Target, a TPR repeat protein from Cytophagales: MNSSRLNQLLKFLQEDPNDPFTIYALATEYKTHDASKSRMYFEKLLKDHPDYLPTYYHVAQLYMALGLKQQAEESFLKGIDLAKTQNNSLALRELQNAYNEFLFDDE

Starting antibody Fv, numbered sequentially along each chain: VH: QVQLVQSGAEVKKPGASVKVSCKAFGYNLGNNTLHWVRQAPGQGLEWVGWIFPGIGFINYAQKFQGRVTMTRDTSISTAYMELSRLRSDDTAVYYCARASVRLRAFTIWGQGTMVTVSS VL: DIQMTQSPSSVSASVGDRVTIACRASESIDNNLNWYQQRPGKAPQLLIYAASNLKSGVPSRFSGSGSGTDFTLTINSLQPEDFATYYCQQFGENLLTFGGGTKLEIK

All structures and outcomes here were predicted by computation rather than measured.

## VH Ile55 to Glu

VH Ile55 lay against target Tyr57 and Gln61, with a backbone hydrogen bond to Lys31. The predicted verdict on Ile55 to Glu was a gain, and this candidate became the parent. Glu kept the packing, formed a salt bridge with target Lys31 and hydrogen bonded to His58. An acid probably suited these polar neighbours better than a hydrocarbon did.

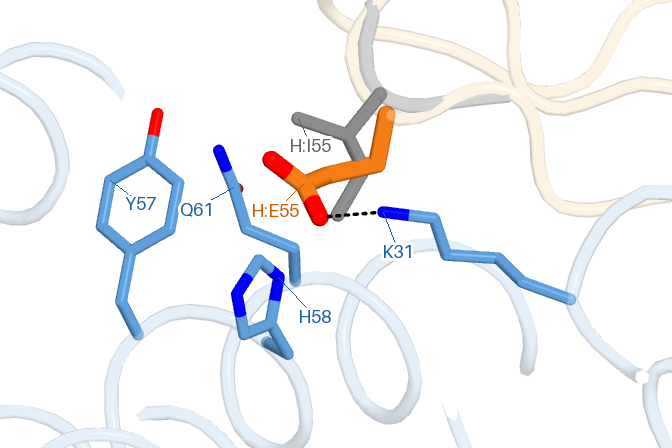
VH Ile55 to Glu, with the old side chain gray, the new one orange, and target Lys31, Tyr57, His58 and Gln61 blue. Each close-up shows one of several predicted models, with close polar atoms joined by dashes; only those that persist from model to model count as bonds in the text.

## VH Phe57 to Leu

VH Phe57 nestled among target Lys31, Ala35, Phe42, Gln61 and Leu62. With Phe57 to Leu, predicted affinity fell far below that of the parent, which was retained. Leu reached only target Lys31 and Leu62, and nearby VH Glu55 and Asn59 also lost packing. The site seemed to need a broad ring to fill it.

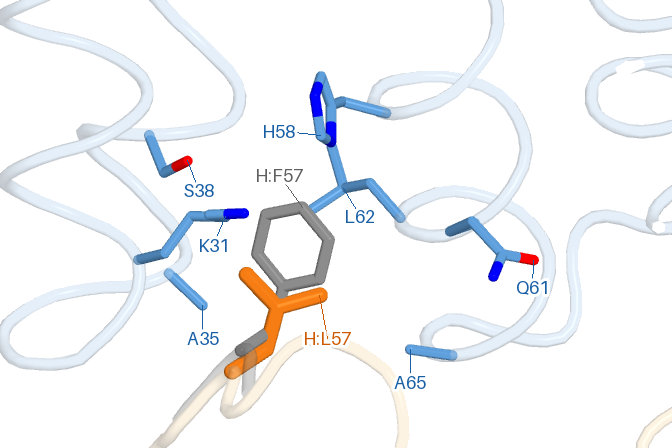
VH Phe57 to Leu among target Lys31, Ala35, Gln61 and Leu62.

## VH Arg98 to Phe

VH Arg98 formed a salt bridge with target Glu107. Arg98 to Phe was predicted to be affinity-lowering and was dropped. Phe found no lasting partner on the target, and VH Phe52 lost touch with target Met64. Removing the charge pair was the likely cost.

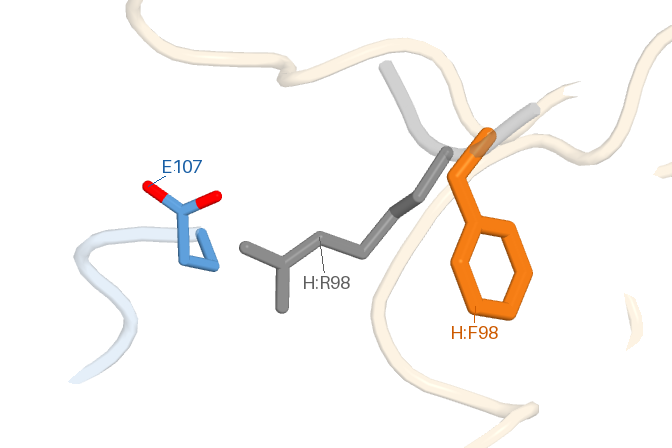
VH Arg98 to Phe, shown with target Glu107.

## VH Trp50 to Ser

VH Trp50 rested on target Ala35, Ala65 and Leu66. With Trp50 to Ser installed, the candidate was modelled as an inferior binder and set aside. Ser made no stable contact, and VH Thr33, Phe52 and Asn59 each lost packing, although Thr33 gained a backbone partner in target Ala65. A small polar residue presumably could not cover this nonpolar patch.

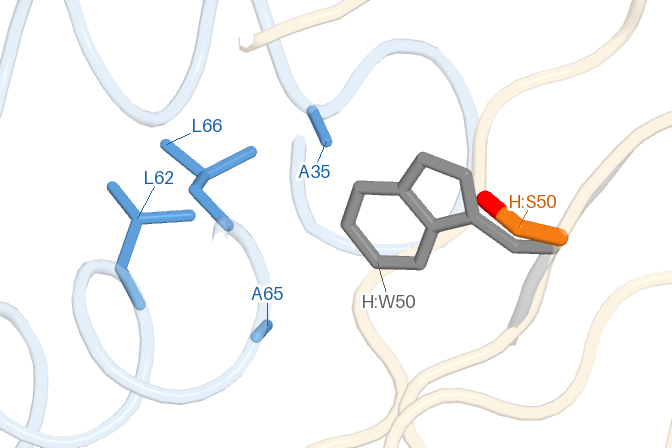
VH Trp50 to Ser, shown with target Ala35, Leu62, Ala65 and Leu66.

## VL Asn94 to Ala

VL Asn94 hydrogen bonded to target Ser36. For Asn94 to Ala the computed verdict was neutral, and the parent stayed. Ala only grazed target Ser36 and Leu66, suggesting that the lost hydrogen bond had contributed little.

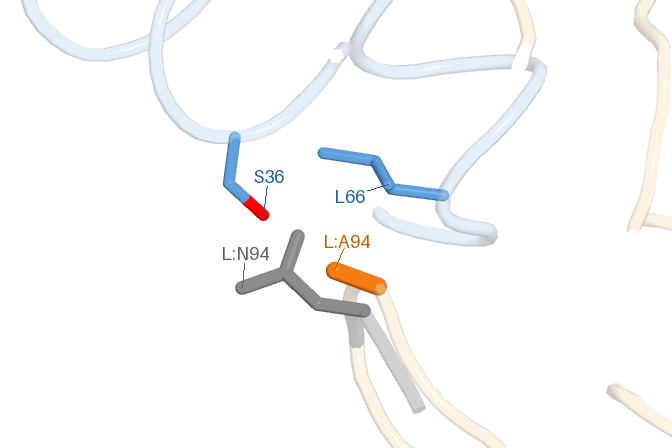
VL Asn94 to Ala near target Ser36 and Leu66.

## VH Ala99 to Leu

VH Ala99, in CDR-H3, had no persistent contact with the target. Ala99 to Leu increased predicted affinity relative to the parent and was carried forward. Leu merely brushed target Ala65, Leu66 and Gly67. Hydrogen bonds appeared from VH Thr33 to the target Ala65 backbone and from the VL Glu93 backbone to target Arg39, while Glu93 left target Leu68. Leu's own contacts did little to explain the gain, though its bulk may have steadied neighbouring loops.

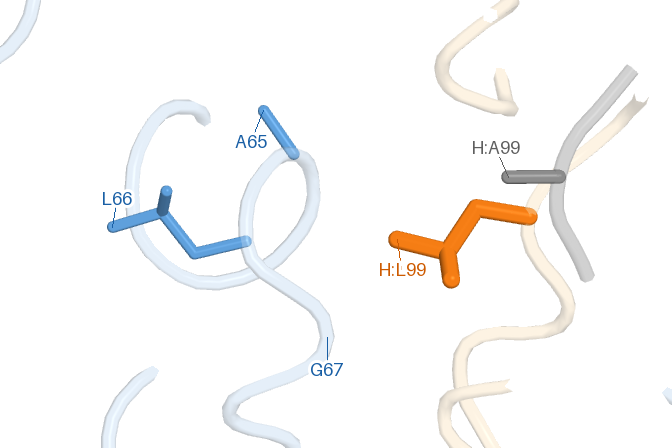
VH Ala99 to Leu near target Ala65, Leu66 and Gly67.

## VH Phe52 to Asn

VH Phe52 covered Gln61, Met64 and Ala65 on a target helix. Phe52 to Asn was computed to be strongly affinity-lowering and was not kept. Asn touched only target Ala65, and new hydrogen bonds from VH Glu55 and Arg104 did not compensate. The helix face probably favored a large nonpolar surface over a short amide.

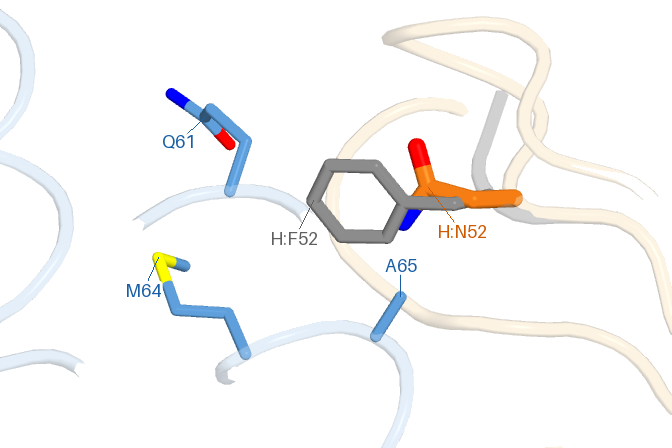
VH Phe52 to Asn beside target Gln61, Met64 and Ala65.

## VH Trp50 to Ser in the Leu99 parent

In the parent carrying VH Leu99, Trp50 still spanned target Ala35, Ala65 and Leu66. With Trp50 to Ser in place, the candidate was again predicted to be an inferior binder, so Trp stayed. Ser held none of those contacts, and VH Phe57 parted from target Phe42. VH Leu99 settled against target Leu66 but apparently could not stand in for the indole.

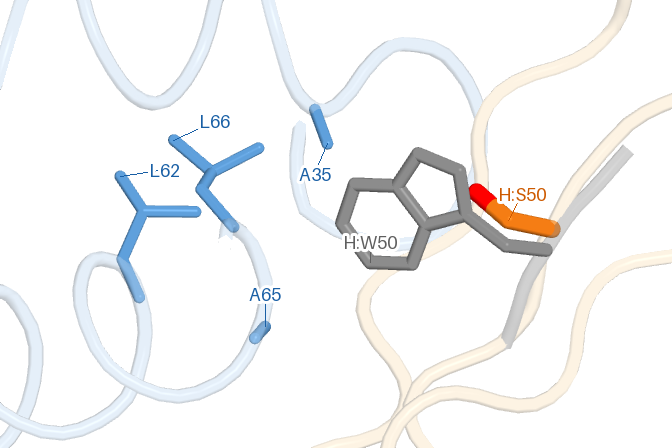
VH Trp50 to Ser in the Leu99 parent, with target Ala35, Leu62, Ala65 and Leu66.

## VL Asn94 to Trp

VL Asn94 both touched and hydrogen bonded to target Ser36 in this parent. Asn94 to Trp drew a neutral verdict in the predictions and was not adopted. Trp spread across target Ala35, Ser36, Arg39 and Leu66, and CDR-H3 gained contacts, but VH Asn59 lost its hold on target Ala35 and Ser36. These changes may have cancelled out.

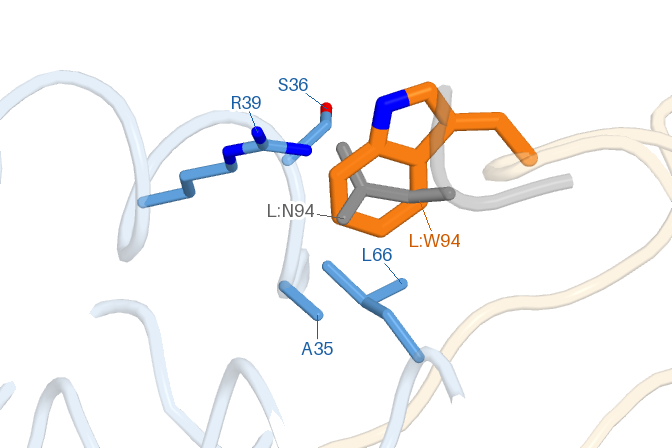
VL Asn94 to Trp beside target Ala35, Ser36, Arg39 and Leu66.

## VH Leu99 to Asp

VH Leu99 made glancing contact with target Ala65, Leu66 and Gly67. With Leu99 to Asp, modelled affinity decreased relative to the parent, and Leu was kept. Asp did not engage the target steadily, VH Phe57 and Asn59 came away from target Ala35, and Asn59 lost a hydrogen bond to target Ser36. A charge was probably unwelcome beside this nonpolar stretch, though the effect may have been indirect.

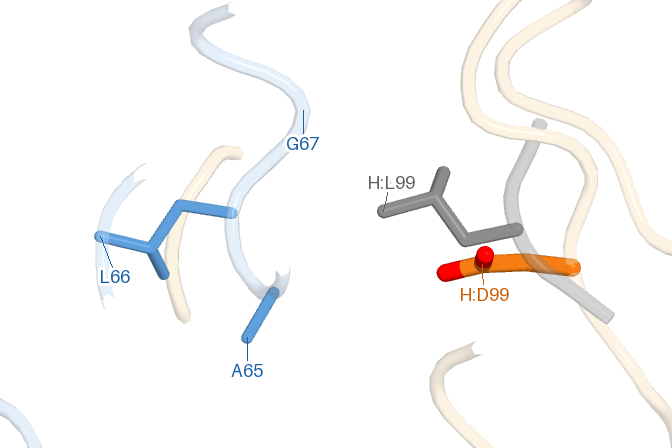
VH Leu99 to Asp near target Ala65, Leu66 and Gly67.

## VH Asn31 to Lys and Val101 to Leu

VH Asn31 skimmed target Met64, Glu101 and Asp105, while VH Val101 leaned on target Lys69. Together, Asn31 to Lys and Val101 to Leu were predicted to be affinity-enhancing, and both entered the parent.

VH Lys31 hydrogen bonded to the backbone of target Phe104. VH Leu101 fitted against target Met64, Gly67, Lys69 and Phe102, with a backbone hydrogen bond to Glu107. Other hydrogen bonds shifted, including one that VH Glu55 moved from target His58 to Tyr57. Both the wider nonpolar packing and the lysine's bond could have helped, but neither substitution was tested alone.

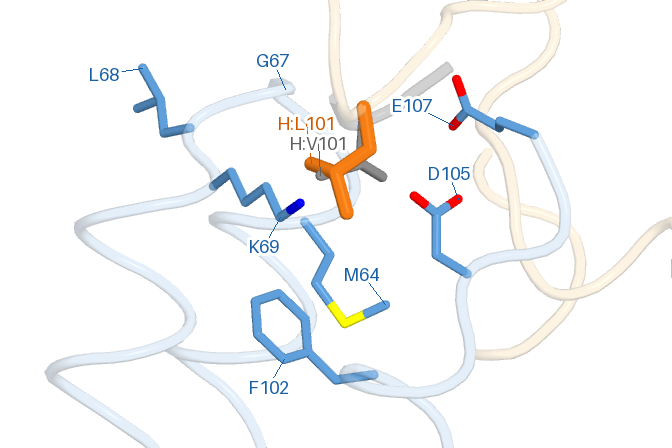
VH Val101 to Leu among target Met64, Gly67, Lys69, Phe102 and Glu107.

## VH Leu101 to Asp

VH Leu101 sat among target Met64, Gly67, Lys69 and Phe102, its backbone bonded to Glu107. With Leu101 to Asp installed, the candidate was expected to be a far inferior binder and was discarded. The backbone bond survived, but the packing vanished and the new carboxylate lay close to target Glu107. Lost nonpolar contact and charge repulsion likely acted together.

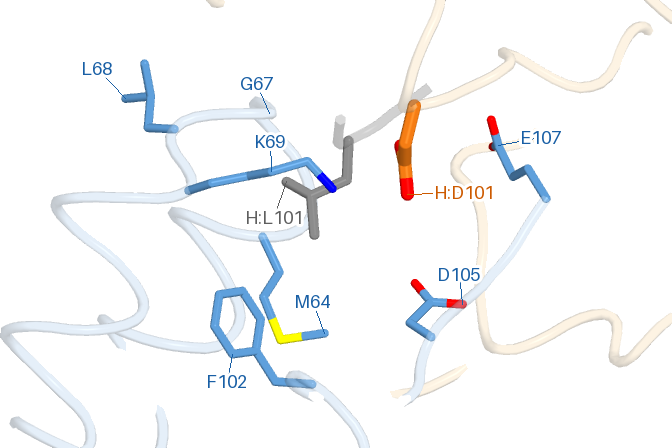
VH Leu101 to Asp among target Met64, Gly67, Lys69, Phe102 and Glu107.

## VH Trp50 to Val

VH Trp50 continued to cover target Ala35, Ala65 and Leu66. The predicted verdict on Trp50 to Val was a large loss, and the parent stood. The candidate could not be placed reliably on the target, so contacts offered no explanation. Taken with the Ser results, this suggested that the position needed the indole's size as well as its nonpolar character.

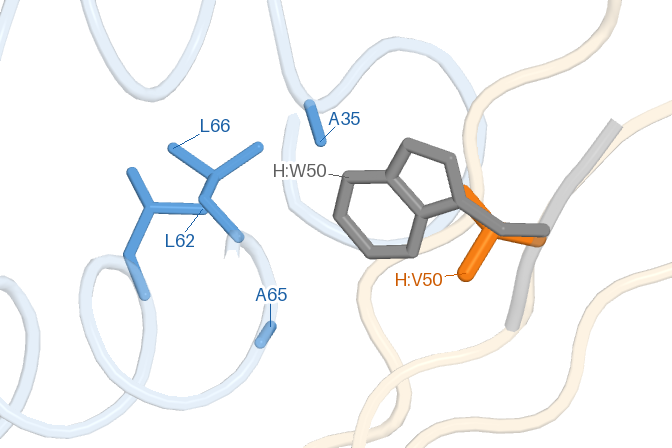
VH Trp50 to Val laid onto the parent's pose, with target Ala35, Leu62, Ala65 and Leu66.

## VH Phe57 to Tyr

VH Phe57 contacted target Lys31, Ala35, Phe42, Gln61 and Leu62. With Phe57 to Tyr, predicted affinity roughly matched that of the parent, which kept Phe. Tyr preserved all that packing and added a hydrogen bond to the target His58 backbone, while VH Phe52 lost target Met64. The ring appeared to be what mattered, with no clear benefit from the hydroxyl.

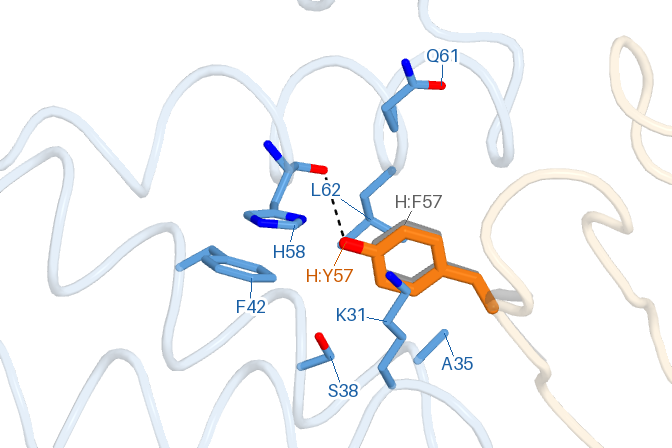
VH Phe57 to Tyr among target Lys31, Ala35, Phe42, His58, Gln61 and Leu62.

## VH Thr33 to Trp and Leu101 to Ser

VH Thr33 touched target Ala65 and hydrogen bonded to its backbone, while VH Leu101 engaged target Met64, Gly67, Lys69, Phe102 and Glu107. Carrying both Thr33 to Trp and Leu101 to Ser, the candidate was modelled as a much poorer binder, and neither substitution was kept. No dependable binding arrangement emerged from which to read contacts. Trp may have crowded the helix and Ser may have given up Leu's packing, but their effects could not be separated.

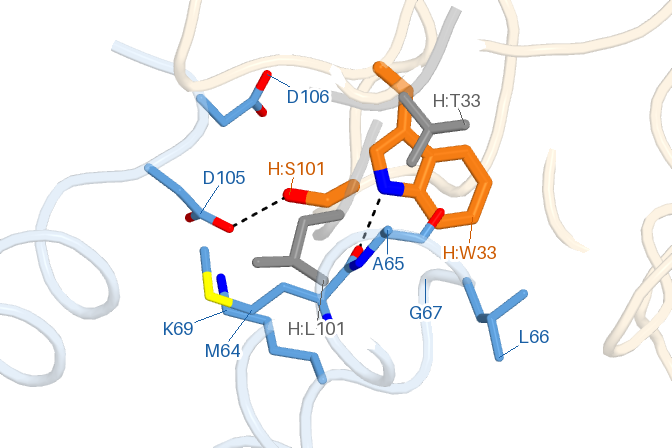
VH Thr33 to Trp and Leu101 to Ser, shown with target Met64, Ala65, Leu66, Gly67 and Lys69.

## The resulting design

The best design overall combined VH Asn31 to Lys, Ile55 to Glu, Ala99 to Leu and Val101 to Leu, with VL unchanged. It was predicted to bind far better than the starting Fv, through a confidently modelled interface.

Final sequence: VH: QVQLVQSGAEVKKPGASVKVSCKAFGYNLGKNTLHWVRQAPGQGLEWVGWIFPGEGFINYAQKFQGRVTMTRDTSISTAYMELSRLRSDDTAVYYCARLSLRLRAFTIWGQGTMVTVSS VL: DIQMTQSPSSVSASVGDRVTIACRASESIDNNLNWYQQRPGKAPQLLIYAASNLKSGVPSRFSGSGSGTDFTLTINSLQPEDFATYYCQQFGENLLTFGGGTKLEIK

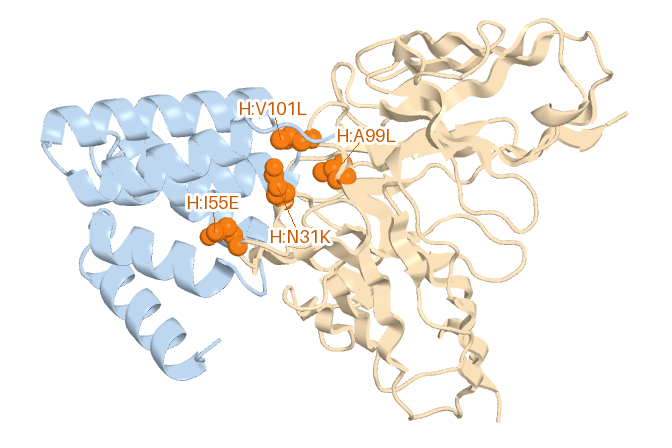
The final complex, with the target pale blue, the binder pale orange and the side chains that differ from the start as orange spheres.

## What the predictions favored

The predictions favored large aromatics in CDR-H2 against the target helix running through Gln61 to Leu66: Trp at VH 50, Phe at VH 52, and Phe or Tyr at VH 57. Beside them, Glu was preferred to Ile at VH 55, where it paired with target Lys31.

In CDR-H3, Leu fared better than Ala or Asp at VH 99. Leu at VH 101 reached target Met64 and Phe102, although its gain was seen only together with VH Lys31. Arg was preferred to Phe at VH 98, even though its salt bridge was absent from the final model. VL 94 was permissive, accepting Ala or Trp with little predicted change.

The changes to avoid were shrinking the aromatics, placing Asp at VH 99 or 101, and combining Trp at VH 33 with Ser at VH 101.